# Tuning a nanobody against a TipAS domain

The target is a TipAS antibiotic-recognition domain-containing protein from Lachnospiraceae, possibly just one domain of it: MKNGKKHYIKTVSSEEMQKGYAKVVEWYGGKEQFLSVANNPISKEAAESYNQQFDNLLYKLAAKKVCSPDSSEVRELVSEYGFLMKQLSQIKKEHGLMVAQAQYYRNEKIKPMIDEKYGNGTAEFFAQAFEAFYKDK

The starting binder is a 113-residue nanobody: QVQLQESGGGLVQPGGSLRLSCAASGTDYFIPVMGWYRQAPGKERELVASIIGADDTVYAESVEGRFTISRDNVKNTLYLQMNSLKPEDTAMYYCRDLDFSSWGQGTQVTVSS

The two are predicted to dock like this:
């Protein structure tokens, strides 16, 4: 089960792994865990299934624009999205990734693209919903 | 589905530099993890560098200090700045969205005198 690659990775110093690798440590738990994910991708079929589930969740979330971004219905959809993202990315915690998603939707050049697909005001709503659930928790 | 298109490969002399680009399209979300892989003739495809989030990076030991991965999140474009190139860097270079196992077609880098 172990091979020379595992021993080589294990002998790379812990100090090198910690330099400038804050998200590697936070999201994956370390460089070894990240390299395991990077070298063992999910199947193409699984990835396609996740992609469809994300599309469905974004449409459902967009349909809730009339609700508060912090409402229980919206929080449930955001929680489901975050869980699937954690599974897809094979990470320990999705918090930082989901905050990055919210920041992405606030970008002036991204907003028109999202709003064209999902309707006016949707990118801002996505950002607010993700932030309400994740940013201060 | 994400579509990935690499560019910027070519022939350079040892010690030269190249900048690879990878344009990502077909997605309406921030791609959280992207990377560059390479495959030399007769060898397995190997991770060269990866970027996690906007700016956290991981490098293969063989390229650390010589290569720099970066991204433009607005354009969904991934870059690899390759300096101090060596003959052993000769390979087909591939861009990848690590979450969805999407690959580009590759761009050839050849380092020879």
């Amino acid at each position: 089960m172990k091979n020379g690659k595992k021993h080589y990775i294990k002998t790379v110093s812990s100090e090198e792994m910690q330099k400038g690798y804050a998200k590697v440590v936070e999201w994956y738990g370390g460089k070894e865990q990240f390299l395991s994910v990077a070298n063992n991708p999910i199947s193409k079929e699984a990835a396609e299934s996740y992609n469809q589930q994300f599309d469905n969740l974004l449409y459902k979330l967009a349909a809730k624009k009339v609700c508060s971004p912090d409402s229980s219905e919206v929080r449930e959809l955001v929680s489901e999205y975050g869980f699937l993202m954690k599974q897809l990315s094979q990470i320990k915690k999705e918090h930082g990734l989901m905050v990055a998603q919210a920041q992405y939707y606030r970008n002036e050049k991204i907003k028109p693209m999202i709003d064209e697909k999902y309707g006016n005001g949707t990118a801002e709503f996505f950002a607010q919903a993700f932030e309400a659930f994740y940013k201060d928790k | 589905q994400v579509q990935l298109q690499e560019s910027g490969g070519g022939l350079v002399q040892p010690g030269g530099s190249l900048r690879l680009s990878c344009a990502a399209s077909g997605t309406d979300y921030f791609i959280p993890v992207m990377g560059w892989y390479r495959q030399a003739p007769g060898k397995e495809r190997e991770l060269v560098a990866s970027i996690i989030g906007a700016d956290d990076t991981v490098y293969a030991e063989s390229v650390e200090g010589r290569f720099t991965i970066s991204r433009d999140n607005v354009k969904n474009t991934l870059y690899l700045q390759m300096n101090s190139l060596k003959p052993e860097d000769t390979a087909m270079y591939y861009c990848r969205d690590l979450d969805f196992s999407s690959w580009g077609q590759g761009t050839q880098v050849t380092v020879s005198s």

The site is mostly helical. It includes target residues from Gly20 to Asn39, a loop bearing Pro41 and Ile42, a patch around Asn51 and Phe54, and further residues between Tyr81 and Lys117.

All structures and binding changes here are computational predictions, not experimental observations. Each variant is built on and compared with the working design, the best one so far. Mutations are always in the binder, and numbering runs sequentially along each chain rather than following an antibody scheme.

## 1. What do D28I, D56S and D99F do?

Result: The variant is predicted to be neutral, so the starting design stays. In CDR1, Ile28 trades a salt bridge to target Lys117 for broader packing. Ser56 in CDR2 loses hydrogen bonds to the target backbone, while Phe99 in CDR3 gives up one to target Ser89 but reaches Val37. Gains and losses may cancel.

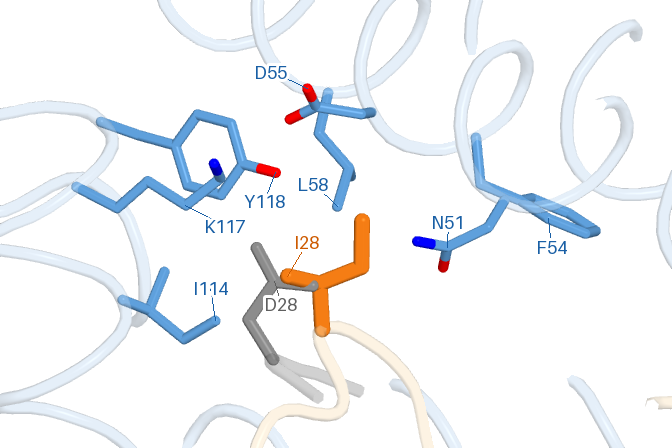
D28I, with the old side chain gray, the new one orange and target residues, including Asp55, Lys117 and Tyr118, blue. Each close-up shows one of several predicted models, with close polar atoms joined by dashes; the description keeps to bonds found in a majority of the models.

## 2. How do Y29D, G53A and R96Y fare?

Result: They are predicted to diminish binding sharply and are dropped. Arg96 in CDR3 normally hydrogen-bonds to the backbone of target Ala38 and lies against Pro41, whereas binder Tyr29 and Gly53 only graze the surface. The variant cannot be placed reliably, leaving the cause unclear.

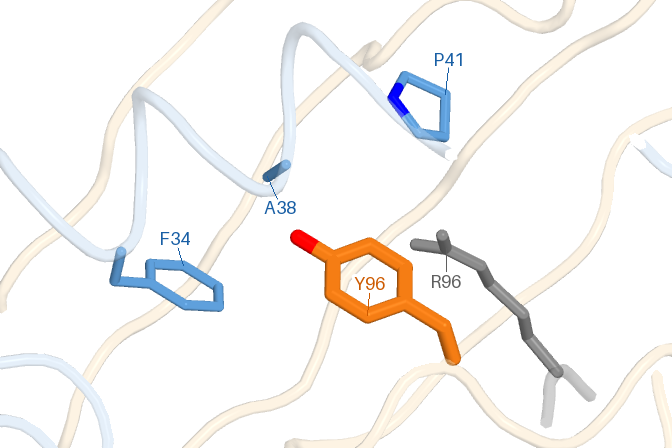
R96Y beside target Phe34, Ala38 and Pro41.

## 3. What follows from I52L, G53R and F100I?

Result: This variant underperforms in silico and is set aside. In CDR2, Leu52 loses target Trp27 and Phe34, and Arg53 gains a hydrogen bond but brings positive charge near target Lys23. In CDR3, Ile100 gives up the ring's packing against target Tyr50, Asn51, Phe54 and Leu88. Lost packing and repulsion could both contribute.

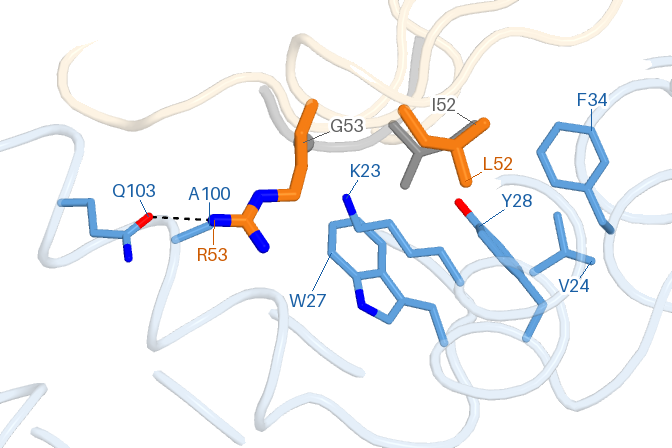
I52L and G53R near target Lys23, Trp27, Phe34 and Gln103.

## 4. What happens with D28Y, L98I and D99F?

Result: Predicted binding is about unchanged, and the starting design remains. Tyr28 exchanges the salt bridge for packing against target Met113, Ile114 and Lys117. Ile98 keeps leucine's partners, and Phe99 again reaches target Val37. Lost hydrogen bonds, including that of binder Arg96, may offset the added packing.

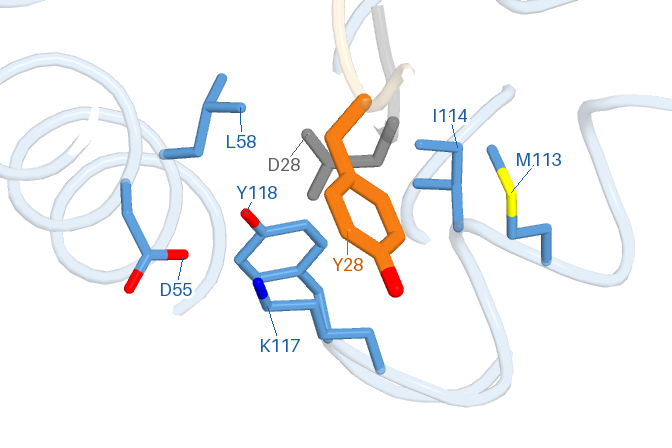
D28Y among target Met113, Ile114, Lys117 and Tyr118.

## 5. How do I52A, D99M and F100R compare?

Result: The variant outperforms the start in silico and becomes the working design. Arg100 stays against target Phe54 while adding hydrogen bonds to Asn51 and a salt bridge to Asp55. Met99 lies against target Met85 and Ser89, and the small Ala52 retains only target Trp27. Arginine's long stem and charged tip plausibly suit its partly polar patch, though no mutation is tested alone.

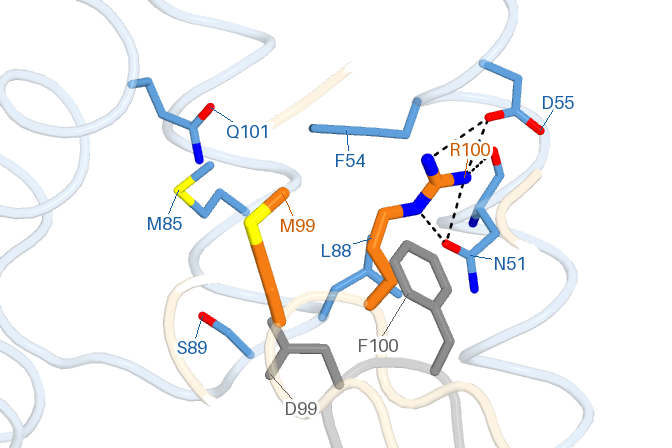
F100R and D99M with target Asn51, Phe54, Asp55, Met85 and Ser89.

## 6. What do A52V and V58A do?

Result: The pair is predicted to be harmful and is not kept. Val52 touches target Lys23, Val24 and Phe34 as well as Trp27, while Ala58, also in CDR2, loses target Tyr21. That loss may outweigh the gain, or valine may fit poorly despite its extra contacts.

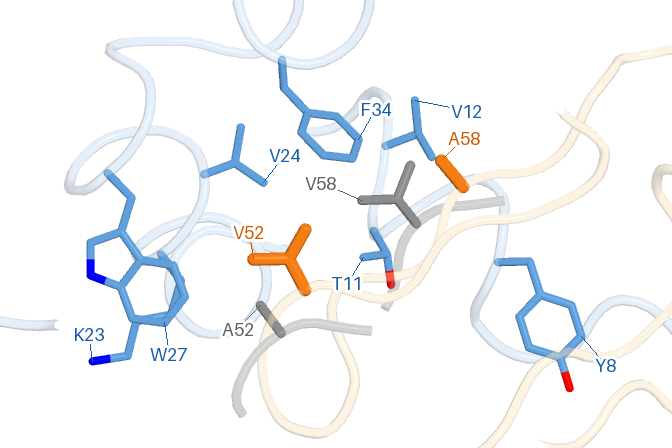
A52V and V58A with target Lys23, Val24, Trp27 and Phe34.

## 7. What comes of D28G, F30M and L98K?

Result: They are predicted to be strongly deleterious and are discarded. In the working design, Asp28 pairs with target Lys117, Phe30 rests on target Ala100 and Tyr104, and Leu98 meets target Phe34 and Ala38. A charged lysine probably suits that last, hydrophobic patch poorly, but there is no dependable structure to check.

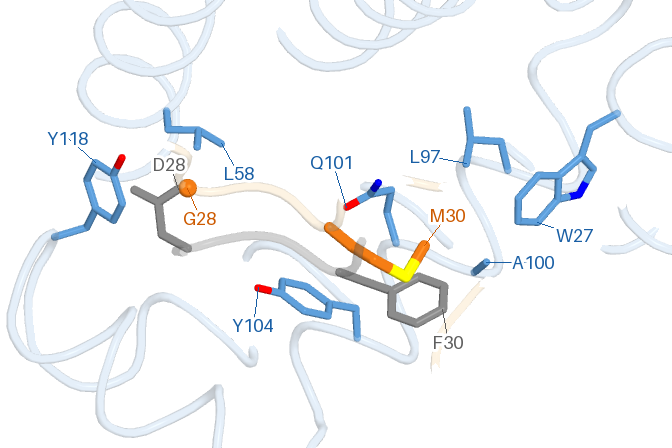
D28G and F30M near target Ala100, Gln101, Tyr104 and Tyr118.

## 8. How do Y29M, R96L and R100T fare?

Result: The variant underperforms badly in silico, so the working design stands. Leu96 loses the hydrogen bond to target Ala38, and Thr100 loses the polar links to target Asn51 and Asp55. Binder position 29 remains peripheral. The shorter side chains seem unable to replace the arginines' reach and bonding.

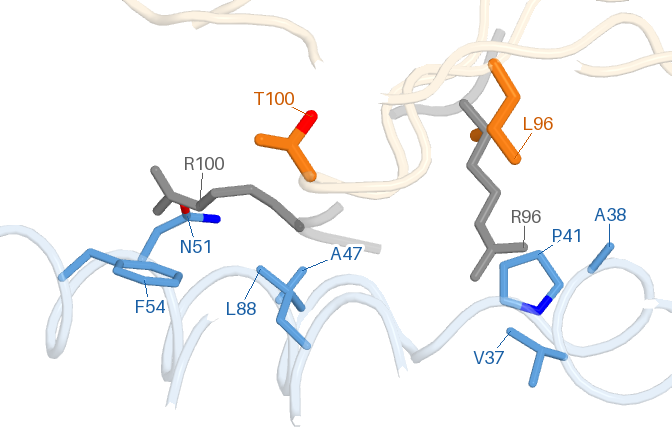
R100T and R96L with target Ala38, Pro41, Asn51 and Phe54.

## 9. What is the effect of D28T and F30L?

Result: These mutations are predicted to diminish binding greatly and are rejected. Thr28 keeps a backbone hydrogen bond to target Tyr105 but loses Leu58, Lys117 and Tyr118. Leu30 preserves phenylalanine's partners. The binder also shifts, breaking hydrogen bonds from its Asp56 and Arg100, so the cost may extend beyond CDR1.

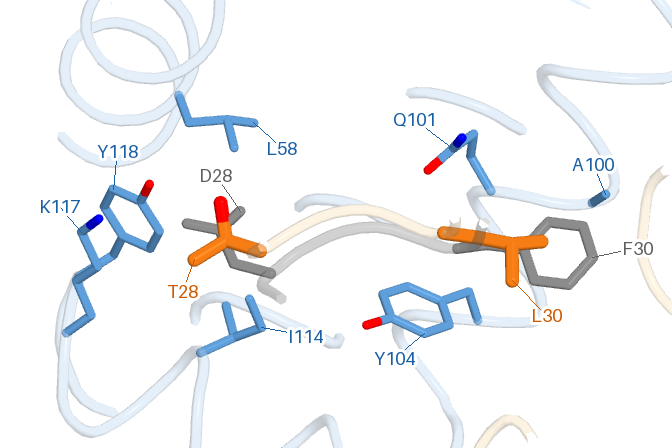
D28T and F30L beside target Tyr104, Lys117 and Tyr118.

## 10. What happens with D28I and P32F?

Result: The combination is predicted to be very harmful and is left behind. Pro32 in CDR1 nestles against target Trp27 and Leu97, whereas Phe32 finds no lasting contact. Ile28 holds only target Met113. Since D28I also appears in a neutral variant, losing proline's compact, rigid ring is the likelier cause.

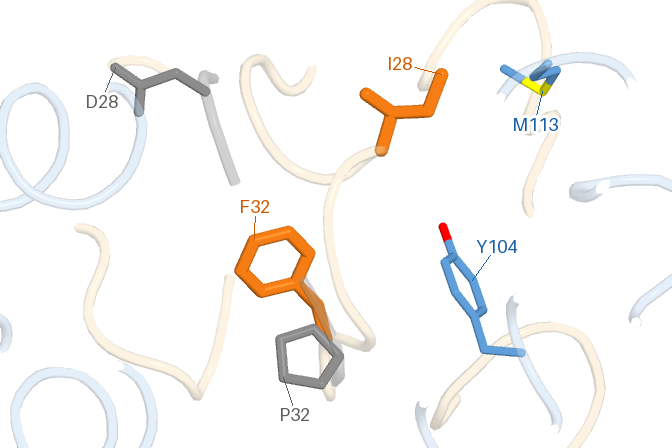
D28I and P32F near target Tyr104 and Met113, with the old binder overlaid on the new pose.

## 11. What follows from F30S and S102H?

Result: The pair is predicted to boost binding and joins the working design. Ser30 gives up target Ala100 but stays against Tyr104, which now hydrogen-bonds to the binder backbone at positions 29 and 30. His102 in CDR3 just brushes target Asn51. A smaller residue may let CDR1 settle differently, although binder Asp28 and Arg96 lose hydrogen bonds.

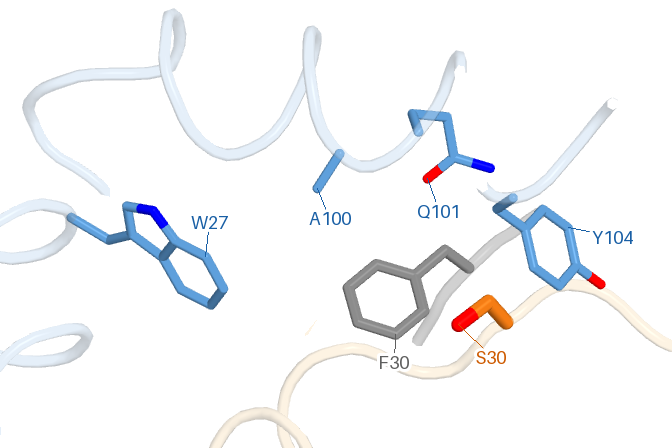
F30S with target Trp27, Ala100, Gln101 and Tyr104.

## 12. How do D28E and S30L compare?

Result: This variant underperforms in silico, and neither mutation is kept. Glu28 forms a salt bridge with target Lys117, which the aspartate no longer makes, and Leu30 reaches target Ala100. However, binder Tyr29, Asp56 and Thr57 lose hydrogen bonds, which may cost more than is gained.

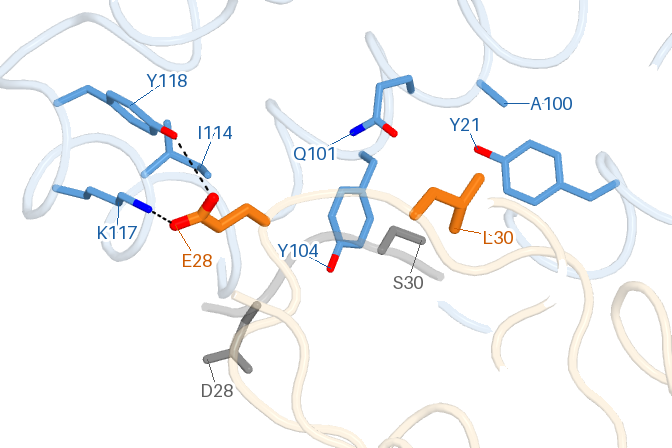
D28E and S30L near target Ala100, Tyr104, Ile114 and Lys117.

## 13. What do D28Y, T57V and L98I do?

Result: They are predicted to be beneficial and are all carried forward. Where Asp28 makes only glancing contact, Tyr28 lies against target Met113, Ile114 and Lys117, whose nonpolar portions should suit a ring. Val57 loses a backbone hydrogen bond to target Gly20, Ile98 keeps target Phe34, and binder Arg96 regains its bond to target Ala38. D28Y and L98I also occur in neutral variant 4, so context appears to matter.

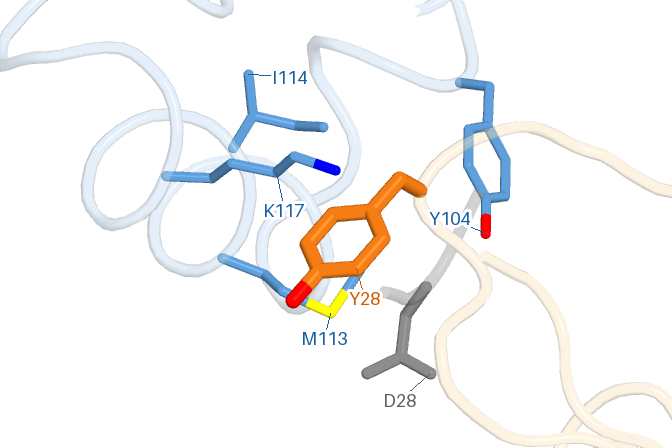
D28Y beside target Tyr104, Met113, Ile114 and Lys117.

## 14. What comes of P32I, A52V and S101N?

Result: The set is predicted to be highly deleterious and is dropped. Ile32 keeps proline's partners, Val52 broadens its packing, and Asn101 hydrogen-bonds to the backbone of target Ile42. Yet the binder moves, pulling its Ile98 off target Phe34 and its Met99 off target Trp27 and Tyr28. Added bulk may be displacing CDR3.

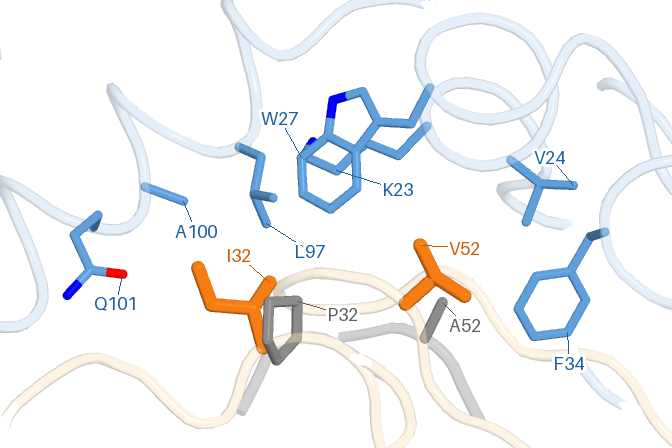
A52V and P32I among target Val24, Trp27, Phe34 and Leu97.

## 15. How do Y28F, D56N and V57N fare?

Result: In silico, the variant underperforms by a wide margin and is not adopted. Phe28 retains tyrosine's packing and Asn57 stays marginal, but Asn56 loses the hydrogen bonds to the backbone of target Ala22 and Lys23. The pose shifts, and binder Thr27, Ser30 and Pro32 lose contacts too, which may explain the size of the drop.

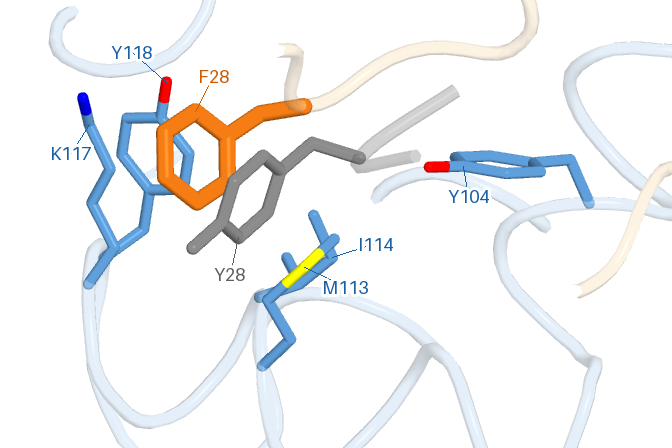
Y28F with target Met113, Ile114, Lys117 and Tyr118.

## 16. What is the effect of Y28D, S30L and D56E?

Result: The mutations are predicted to diminish binding, leaving the working design unchanged. Asp28 recovers its salt bridge to target Lys117 but sits near the like-charged target Asp55. Leu30 adds packing but lacks serine's side-chain hydrogen bond to target Gln101. Glu56 leaves target Lys23 for Ile91, Lys92 and Lys93, reflecting a different and presumably less favorable pose.

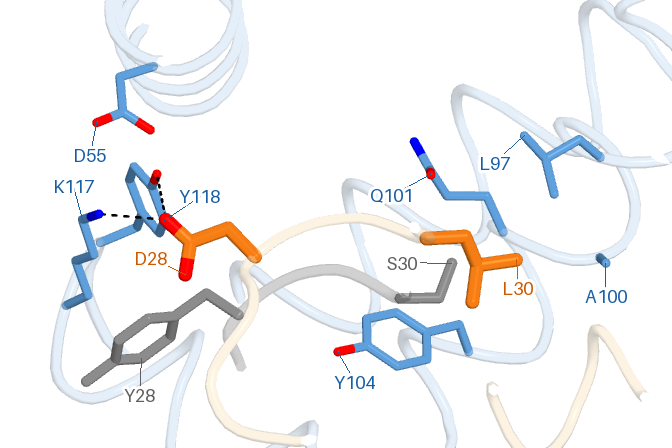
Y28D and S30L near target Asp55, Gln101, Tyr104 and Lys117.

## The final design

Variant 13 is the best overall and far outperforms the start in silico, with a confidently predicted interface. It carries D28Y, F30S, I52A, T57V, L98I, D99M, F100R and S102H.

Its sequence is: QVQLQESGGGLVQPGGSLRLSCAASGTYYSIPVMGWYRQAPGKERELVASIAGADDVVYAESVEGRFTISRDNVKNTLYLQMNSLKPEDTAMYYCRDIMRSHWGQGTQVTVSS

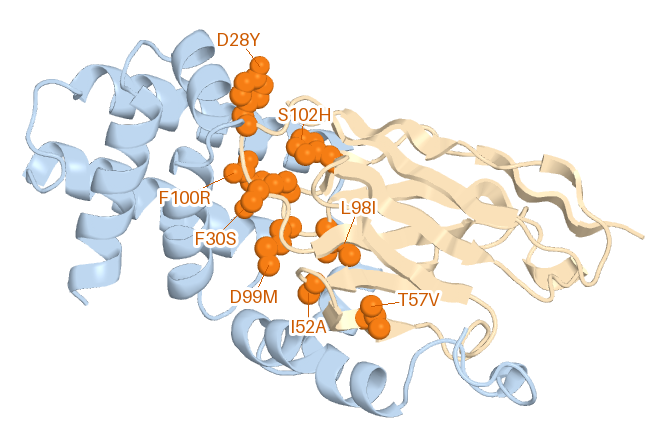
The final complex, with the target pale blue, the binder pale orange and side chains that differ from the start as orange spheres.

## What this target wants from a binder

Because mutations always come in groups, these preferences are inferences. In CDR1, the predictions favor tyrosine at 28 against target Met113, Ile114 and Lys117, a small polar residue at 30 beside target Gln101 and Tyr104, and proline at 32 against target Trp27 and Leu97. In CDR2, they favor a small residue at 52, aspartate at 56 for the target backbone around Lys23, and valine at 58 against target Tyr21.

In CDR3, they favor hydrophobic residues flanked by arginines. Leucine or isoleucine at 98 covers target Phe34, and methionine at 99 reaches target Trp27, Tyr28 and Leu97. Binder Arg96 hydrogen-bonds to target Ala38, and binder Arg100 to target Asn51 and Tyr81.

The predictions discourage replacing Pro32 or either arginine, and placing leucine at 30, valine at 52 or positive charge at 53 or 98. Extra local contacts often fail to help when others are lost elsewhere, so each mutation is best judged across the whole interface.